Design review of a minibinder against ribosome-binding factor A

The starting design was a helical, 94-residue minibinder that cradled the last helix of its target, ribosome-binding factor A from Aquificae.

Target sequence: MSIRREKLTKLLKEEIAEILREAHDPRLAMAVITRLDLSKDGKHAKIYFTTIPEGVEKDVEKALNAAEGYIRSLLLRRLSLKFVPHLTFKFDVELKQLEKLWEKL

Starting design: MSPTQKLVILTLRIASDGDDYALRRQKRLAKKAAKSKKKTKEARKIAEALAALLEKGKSEKYRKKAKKLKKEIKKNPNLSNKEALKLLQDFVNQ

The two are predicted to dock like this:
Amino acid sequence: MSIRREKLTKLLKEEIAEILREAHDPRLAMAVITRLDLSKDGKHAKIYFTTIPEGVEKDVEKALNAAEGYIRSLLLRRLSLKFVPHLTFKFDVELKQLEKLWEKL
Amino acid sequence: MSPTQKLVILTLRIASDGDDYALRRQKRLAKKAAKSKKKTKEARKIAEALAALLEKGKSEKYRKKAKKLKKEIKKNPNLSNKEALKLLQDFVNQ
Repeated sequence: MSIRREKLTKLLKEEIAEILREAHDPRLAMAVITRLDLSKDGKHAKIYFTTIPEGVEKDVEKALNAAEGYIRSLLLRRLSLKFVPHLTFKFDVELKQLEKLWEKL
Repeated sequence: MSPTQKLVILTLRIASDGDDYALRRQKRLAKKAAKSKKKTKEARKIAEALAALLEKGKSEKYRKKAKKLKKEIKKNPNLSNKEALKLLQDFVNQ
């Protein structure tokens, strides 16, 4: 694993979270990032999220993915990067599943 | 794979590459489970070990070790809860 990839993952996570908090679209502001997986070639990032409040996950997922280009443009400018990976946002189903497993333990 | 084995594997995934929000939330749930009188002693010990694991932190070396343990547990689909507990306790005590 590359130290550059780990640093990039952290940088992207932090800046995307800030962008979402500042968004005028309330659906973006409802998202809380829970994990970011950067592909081996660095060209794609999967960003997992949950929502506050619960129950709006599908609407928020659609809004996040529709805003992909906008978010990427902000990342390029704010981080002074020559390249930002393509972003795909996915509801963190595994995190939800894990919470139910704690109840069943 | 048992529900307990799945819980252990998913918790290790969060320990290896989860964000601070996910880590803090799972740590709270693990601590609650470790104190629950509704759970068996074995379940409370597993929850206690996972809580300690989530508490240990964010170093890349530690995250890599958590990822390695996750892979080891996944290789054994018939792992008993007692065996999982031993692996977790050994990991936490290193």

The binder's first three helices surrounded target Leu98, Leu101, Trp102 and Leu105, while a loop met a strand at target Thr34. Every effect on binding described here was computed from a modelled structure, and neither was measured.

The first candidate changed binder lysine 6 to arginine, leucine 50 to glutamate and glutamate 60 to lysine. Lys6 had touched target Gln97 and Leu101, Leu50 target Trp102, and Glu60 target Glu6. Computed binding went down. Lys60 formed a salt bridge with target Glu6, but placing a charge against the tryptophan may have cost more.

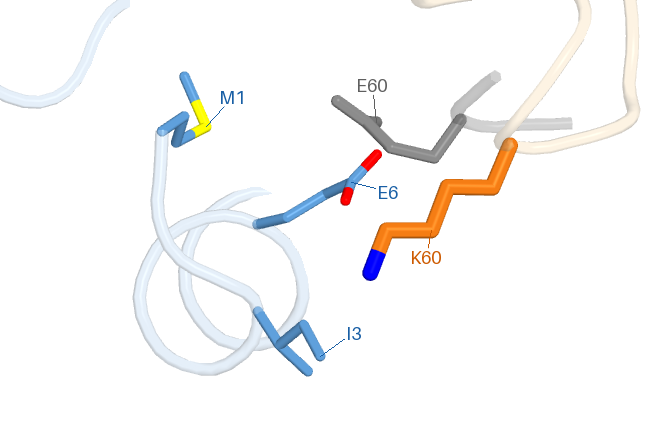
Glutamate 60 to lysine, with the old side chain gray, the new one orange and target residues, including Glu6, blue. Here and below, any dashes link polar atoms that lie close in one sampled model; a bond that most other predictions lack is treated as absent in the text.

Next came threonine 11 to isoleucine and arginine 13 to asparagine. Thr11 had grazed target Leu98 and Trp102, and Arg13 had paired with target Glu94. The candidate ranked far lower. Ile11 reached the tryptophan, but Asn13 had no lasting contact, making the lost salt bridge a likely cause.

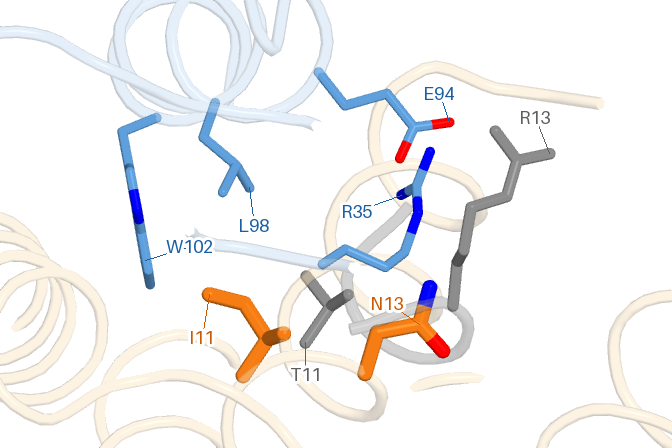
Arginine 13 to asparagine and threonine 11 to isoleucine, with target Glu94 and Trp102.

Threonine 11 to methionine was paired with aspartate 17 to tryptophan, removing a negative charge near target Asp37. This came out behind in the prediction. Met11 lay against target Leu98 and Trp102, but Trp17 found no stable partner. Binder Leu7 left that leucine and the loop lost its backbone hydrogen bond to target Thr34, perhaps outweighing the gain.

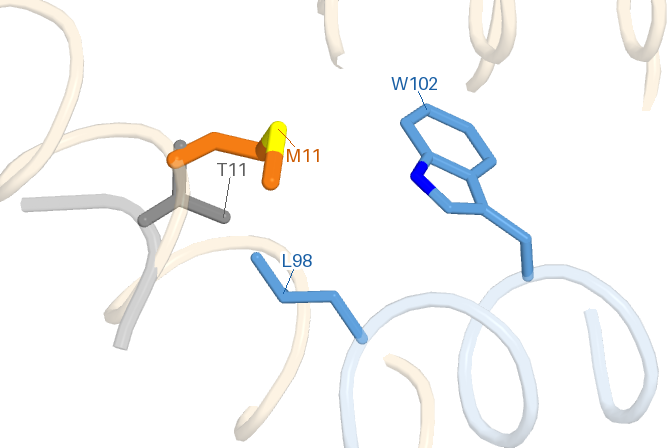
Threonine 11 to methionine, with target Leu98 and Trp102.

Leucine 29 to isoleucine and alanine 30 to glutamine altered two residues resting on target Trp102. Computed binding fell sharply, and the binder could not be placed reliably. Branching or added bulk may have crowded the ring.

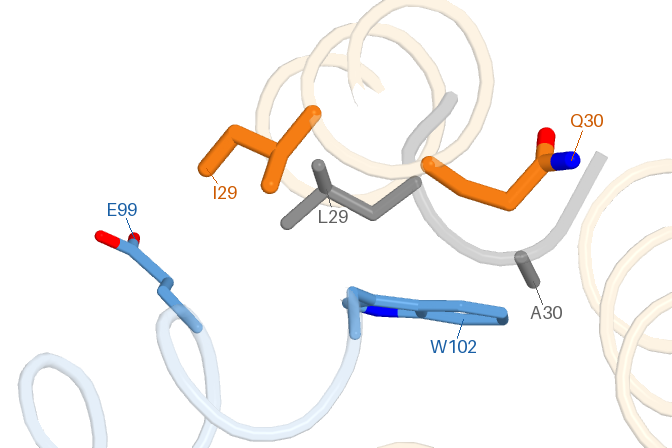
Leucine 29 to isoleucine and alanine 30 to glutamine, with target Glu99 and Trp102.

Leucine 7 to phenylalanine changed a contact with target Leu98, Leu101 and Trp102, while arginine 13 to tyrosine replaced the partner of target Glu94. The pair was predicted to be very harmful, leaving the binding mode uncertain. Crowding and the missing charge were both plausible causes.

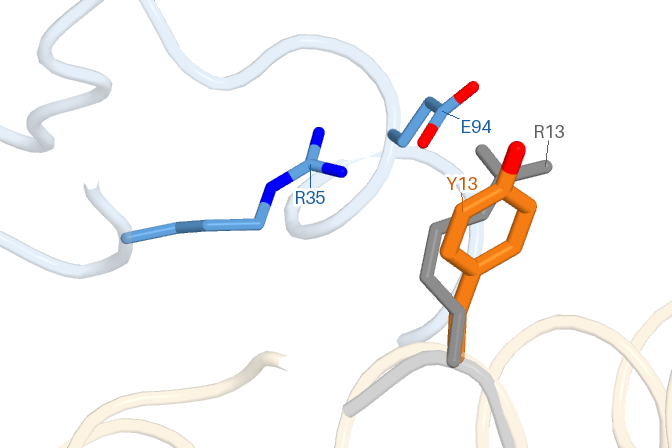
Arginine 13 to tyrosine, overlaid on the earlier pose, with target Arg35 and Glu94.

Proline 3 to tyrosine, aspartate 19 to tyrosine and alanine 30 to lysine followed. Pro3 had brushed target Leu101, Asp19 had held target Lys13 and Thr34, and Ala30 had met target Trp102. This ranked far lower, with no dependable placement. The larger side chains may have lacked room.

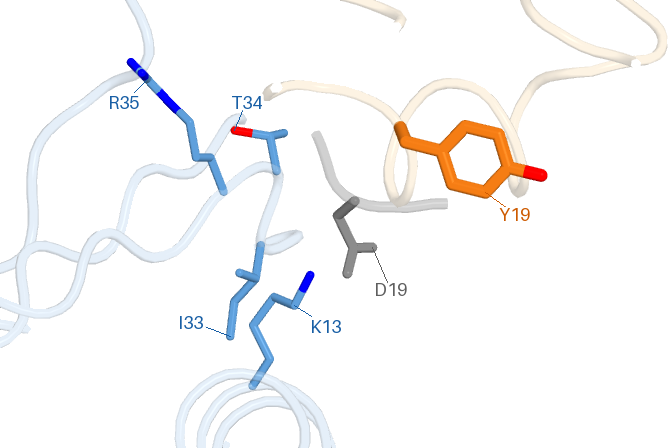
Aspartate 19 to tyrosine, overlaid on the earlier pose, with target Lys13 and Thr34.

Isoleucine 14 to tryptophan enlarged a residue skimming target Leu95 and Leu98, and alanine 43 to tryptophan one touching target Leu105. Predicted binding was much weaker. No convincing complex emerged, suggesting that at least one ring did not fit.

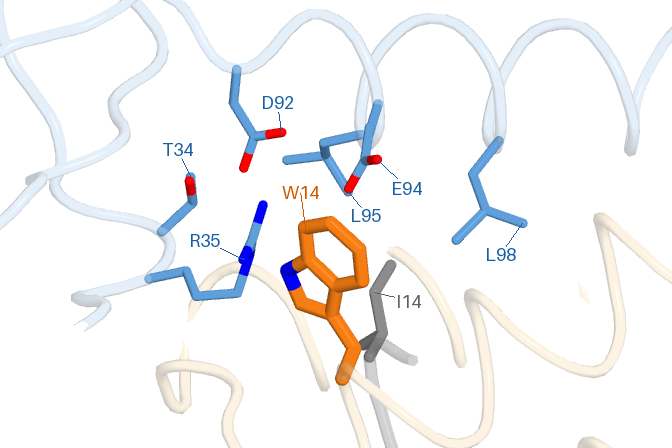
Isoleucine 14 to tryptophan, with target Leu95 and Leu98.

Threonine 11 to serine trimmed a marginal contact, alongside glutamine 26 to histidine. Gln26 had touched target Leu95 and Leu98 and hydrogen-bonded to target Trp102. The candidate ranked lower. His26 kept those contacts, so the cause was unclear, although the loop's backbone bond to target Thr34 disappeared.

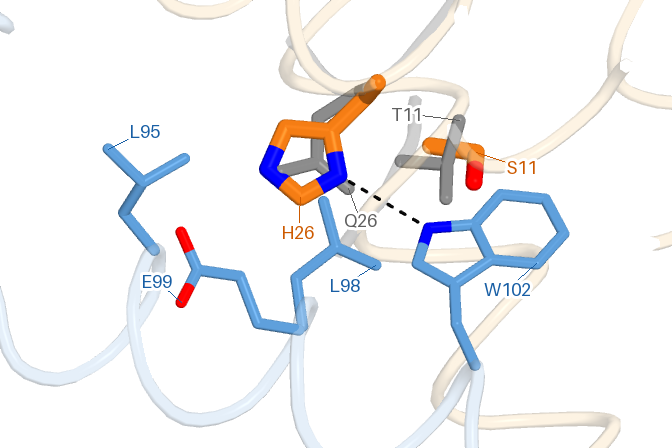
Glutamine 26 to histidine and threonine 11 to serine, with target Leu98 and Trp102.

Lysine 6 to leucine, beside target Gln97 and Leu101, came with alanine 43 to leucine, beside target Leu105, and glutamine 89 to glutamate, off the interface. Computed binding went up, and this became the running best. Leu6 and Leu43 each met the neighboring target leucine, and binder Ala47 gained contact with target Trp102. Fuller hydrophobic contact probably helped, though no mutation was tested alone.

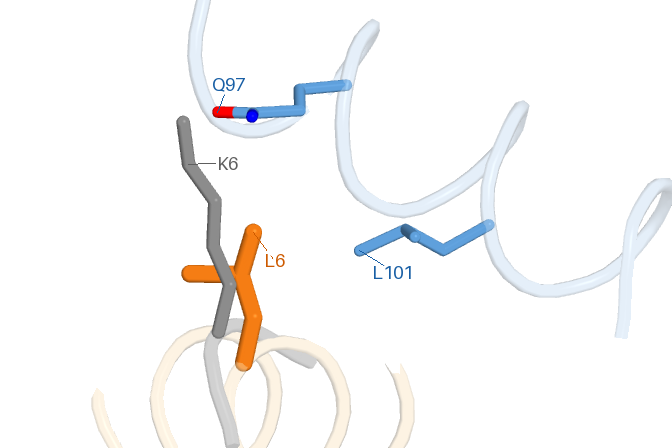
Lysine 6 to leucine, with target Gln97 and Leu101.

On that background, isoleucine 14 to valine shortened a residue now touching target Leu95, and alanine 52 to glutamate changed one without a target partner. The pair came out ahead in the prediction and was carried forward. Val14 only grazed the target, and binder Asp17 no longer sat near the like charge of target Asp37. The loop's backbone bond was lost, however, so the contacts did not clearly explain the gain.

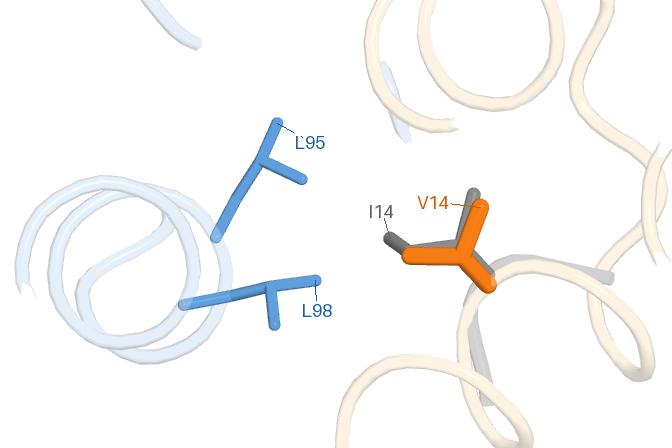
Isoleucine 14 to valine, with target Leu95 and Leu98.

The next candidate combined proline 3 to isoleucine, aspartate 17 to glutamate and arginine 25 to glutamine. Pro3 had touched target Leu105, while Asp17 and Arg25 had formed salt bridges with target Arg35 and Glu99, respectively. It ranked far lower and its position was uncertain, possibly because glutamine could not replace the arginine's charge.

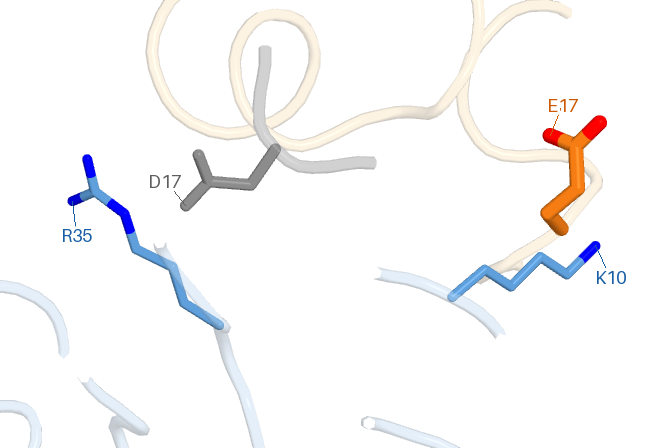
Aspartate 17 to glutamate, overlaid on the earlier pose, with target Lys10 and Arg35.

Aspartate 19 to phenylalanine, at target Lys13 and Thr34, accompanied alanine 84 to leucine, outside the interface. Computed binding dropped steeply, without a trustworthy complex. An aromatic ring probably suited the polar strand edge poorly.

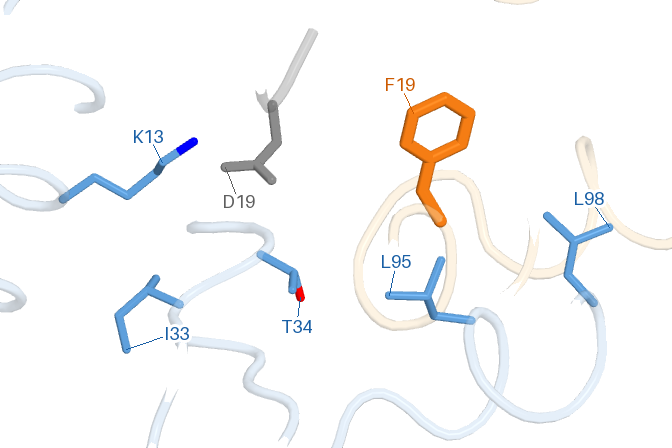
Aspartate 19 to phenylalanine, overlaid on the earlier pose, with target Lys13 and Thr34.

Aspartate 19 to serine changed the same contact, together with leucine 53 to alanine, which had no target partner. This ranked higher and became the running best. Ser19 gave up the salt bridge to target Lys13 but hydrogen-bonded to the backbone of target Ile33 and Thr34, and the bond between backbones returned. A small hydroxyl side chain seemed to let the loop settle against the strand.

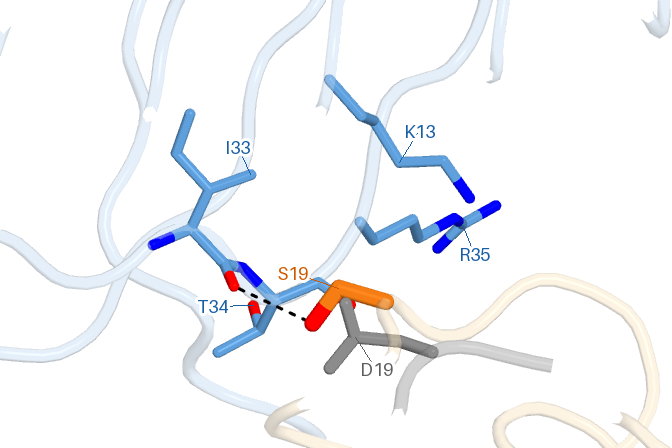
Aspartate 19 to serine, with target Ile33 and Thr34.

Threonine 11 to aspartate and glutamine 26 to tyrosine changed residues facing target Leu98 and Trp102; Gln26 had by then also bonded to target Glu99. The candidate came out far behind in the prediction, with no reliable arrangement. A charge beside hydrophobic residues or an oversized ring could have been responsible.

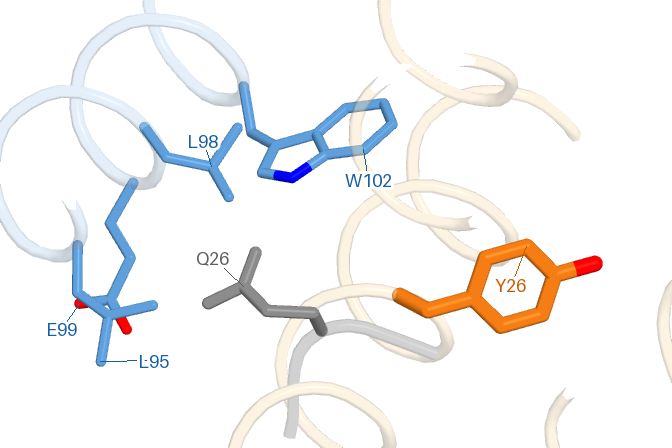
Glutamine 26 to tyrosine, overlaid on the earlier pose, with target Glu99 and Trp102.

Arginine 25 to methionine and lysine 39 to methionine came next. Arg25 had paired with target Glu99, and Lys39 had hydrogen-bonded to the backbone of target Trp102 and Leu105. The mutations were predicted to be very harmful, and the binder's placement was unresolved. Methionine can make neither polar interaction, which probably mattered.

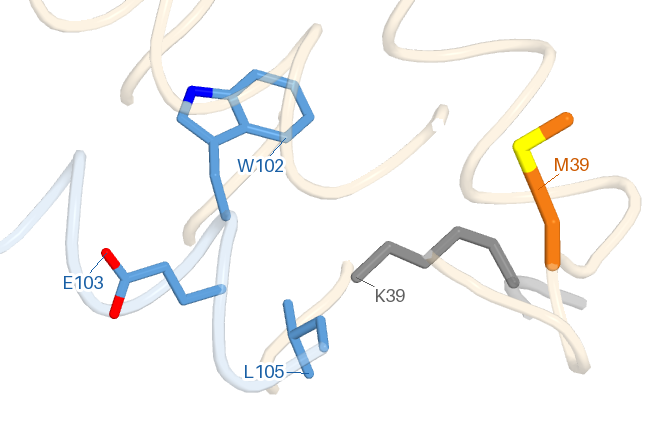
Lysine 39 to methionine, overlaid on the earlier pose, with target Trp102 and Leu105.

Aspartate 17 to asparagine neutralized the partner of target Arg35, while lysine 31 to glutamate and leucine 88 to valine lay off the interface. Computed binding went down. Asn17 still touched the arginine, but without a salt bridge, suggesting that the charge was useful.

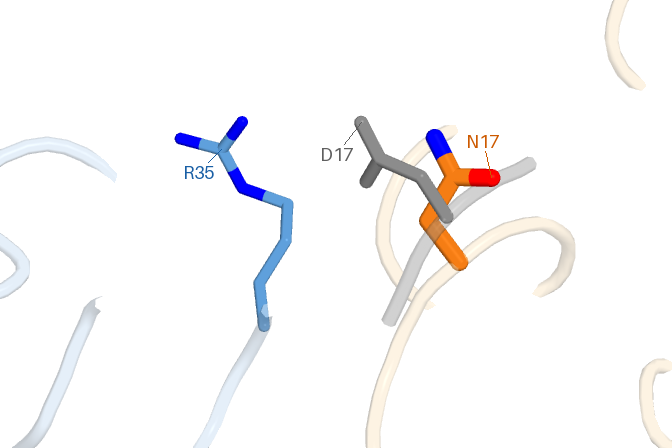
Aspartate 17 to asparagine, with target Arg35.

Leucine 10 to lysine, serine 19 to phenylalanine and alanine 22 to valine were tried together. Leu10 had rested on target Glu94, Gln97 and Leu98, and the other two on target Thr34. The candidate was predicted to bind far more weakly. Lys10 kept only the leucine, and Phe19 spread along the strand without hydrogen bonds, apparently a poor trade.

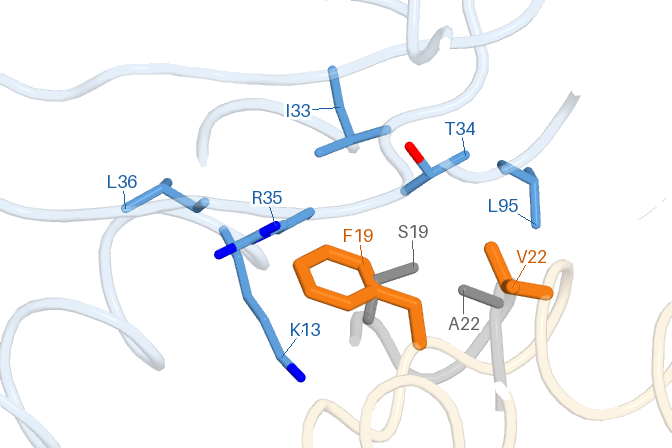
Serine 19 to phenylalanine and alanine 22 to valine, with target Ile33, Thr34 and Leu95.

Arginine 13 to histidine replaced a residue then bridging target Asp92 and Glu94, and arginine 63 to glutamate reversed a charge near target Lys13. This ranked lower. His13 scarcely reached target Glu94, and Glu63 approached the like charge of target Glu6. Lost salt bridges were the likeliest explanation.

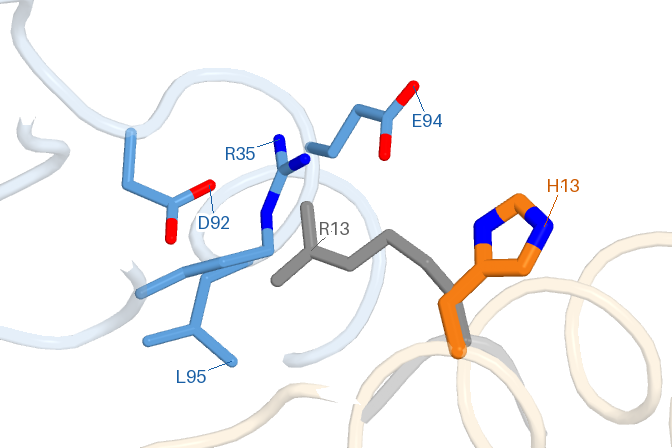
Arginine 13 to histidine, with target Asp92 and Glu94.

Arginine 25 to asparagine and leucine 29 to glutamate changed two neighbors of target Glu99, with Leu29 also covering target Trp102. Computed binding went far down, and no credible placement was found. The pair probably swapped attraction for repulsion and exposed the ring.

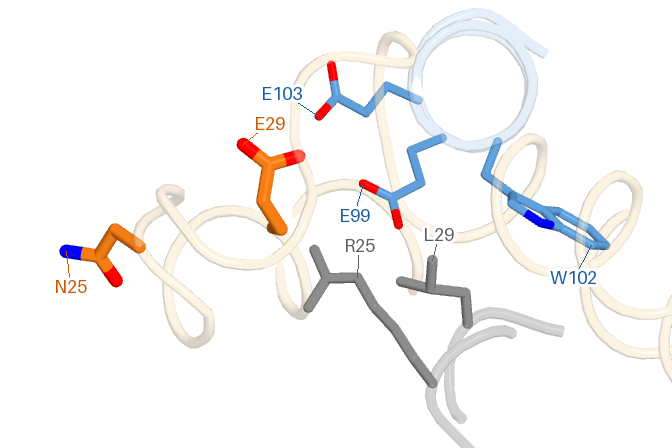
Leucine 29 to glutamate and arginine 25 to asparagine, overlaid on the earlier pose, with target Glu99 and Trp102.

The best design overall carried Leu6, Val14, Ser19, Leu43, Glu52, Ala53 and Glu89. It ranked far above the start, and its interface was predicted with confidence.

Final design: MSPTQLLVILTLRVASDGSDYALRRQKRLAKKAAKSKKKTKELRKIAEALAEALEKGKSEKYRKKAKKLKKEIKKNPNLSNKEALKLLEDFVNQ

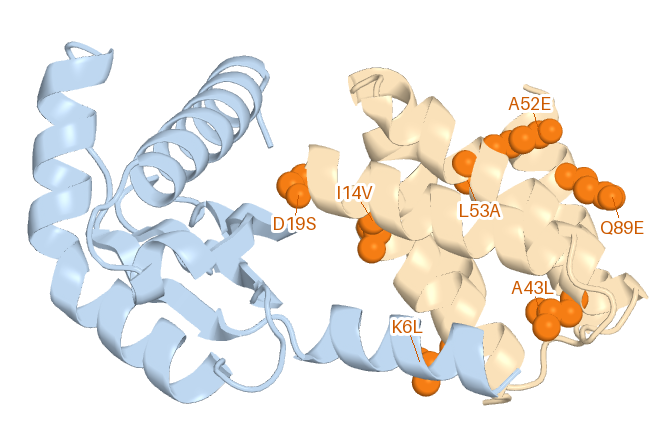
The final complex, with the target pale blue, the binder pale orange and side chains differing from the start as orange spheres.

The predictions favored a hydrophobic cradle around target Leu98, Leu101, Trp102 and Leu105, built from binder leucines at 6, 7, 10, 29, 43 and 50 and alanines at 30, 33 and 47. They also favored matched polar partners: Arg13 for target Asp92 and Glu94, Asp17 for target Arg35, Arg25 and Gln26 for target Glu99, Lys39 for the backbone at the target's end, and a small hydrogen-bonding residue at 19 for its strand.

Because mutations always came in groups, lessons about single positions remained inferences. On that evidence, the predictions favored keeping the salt bridges at binder positions 13, 17 and 25, and avoiding aromatic rings at 7, 14, 19, 26 and 43, long side chains at 30, and new charges beside target Leu98 and Trp102.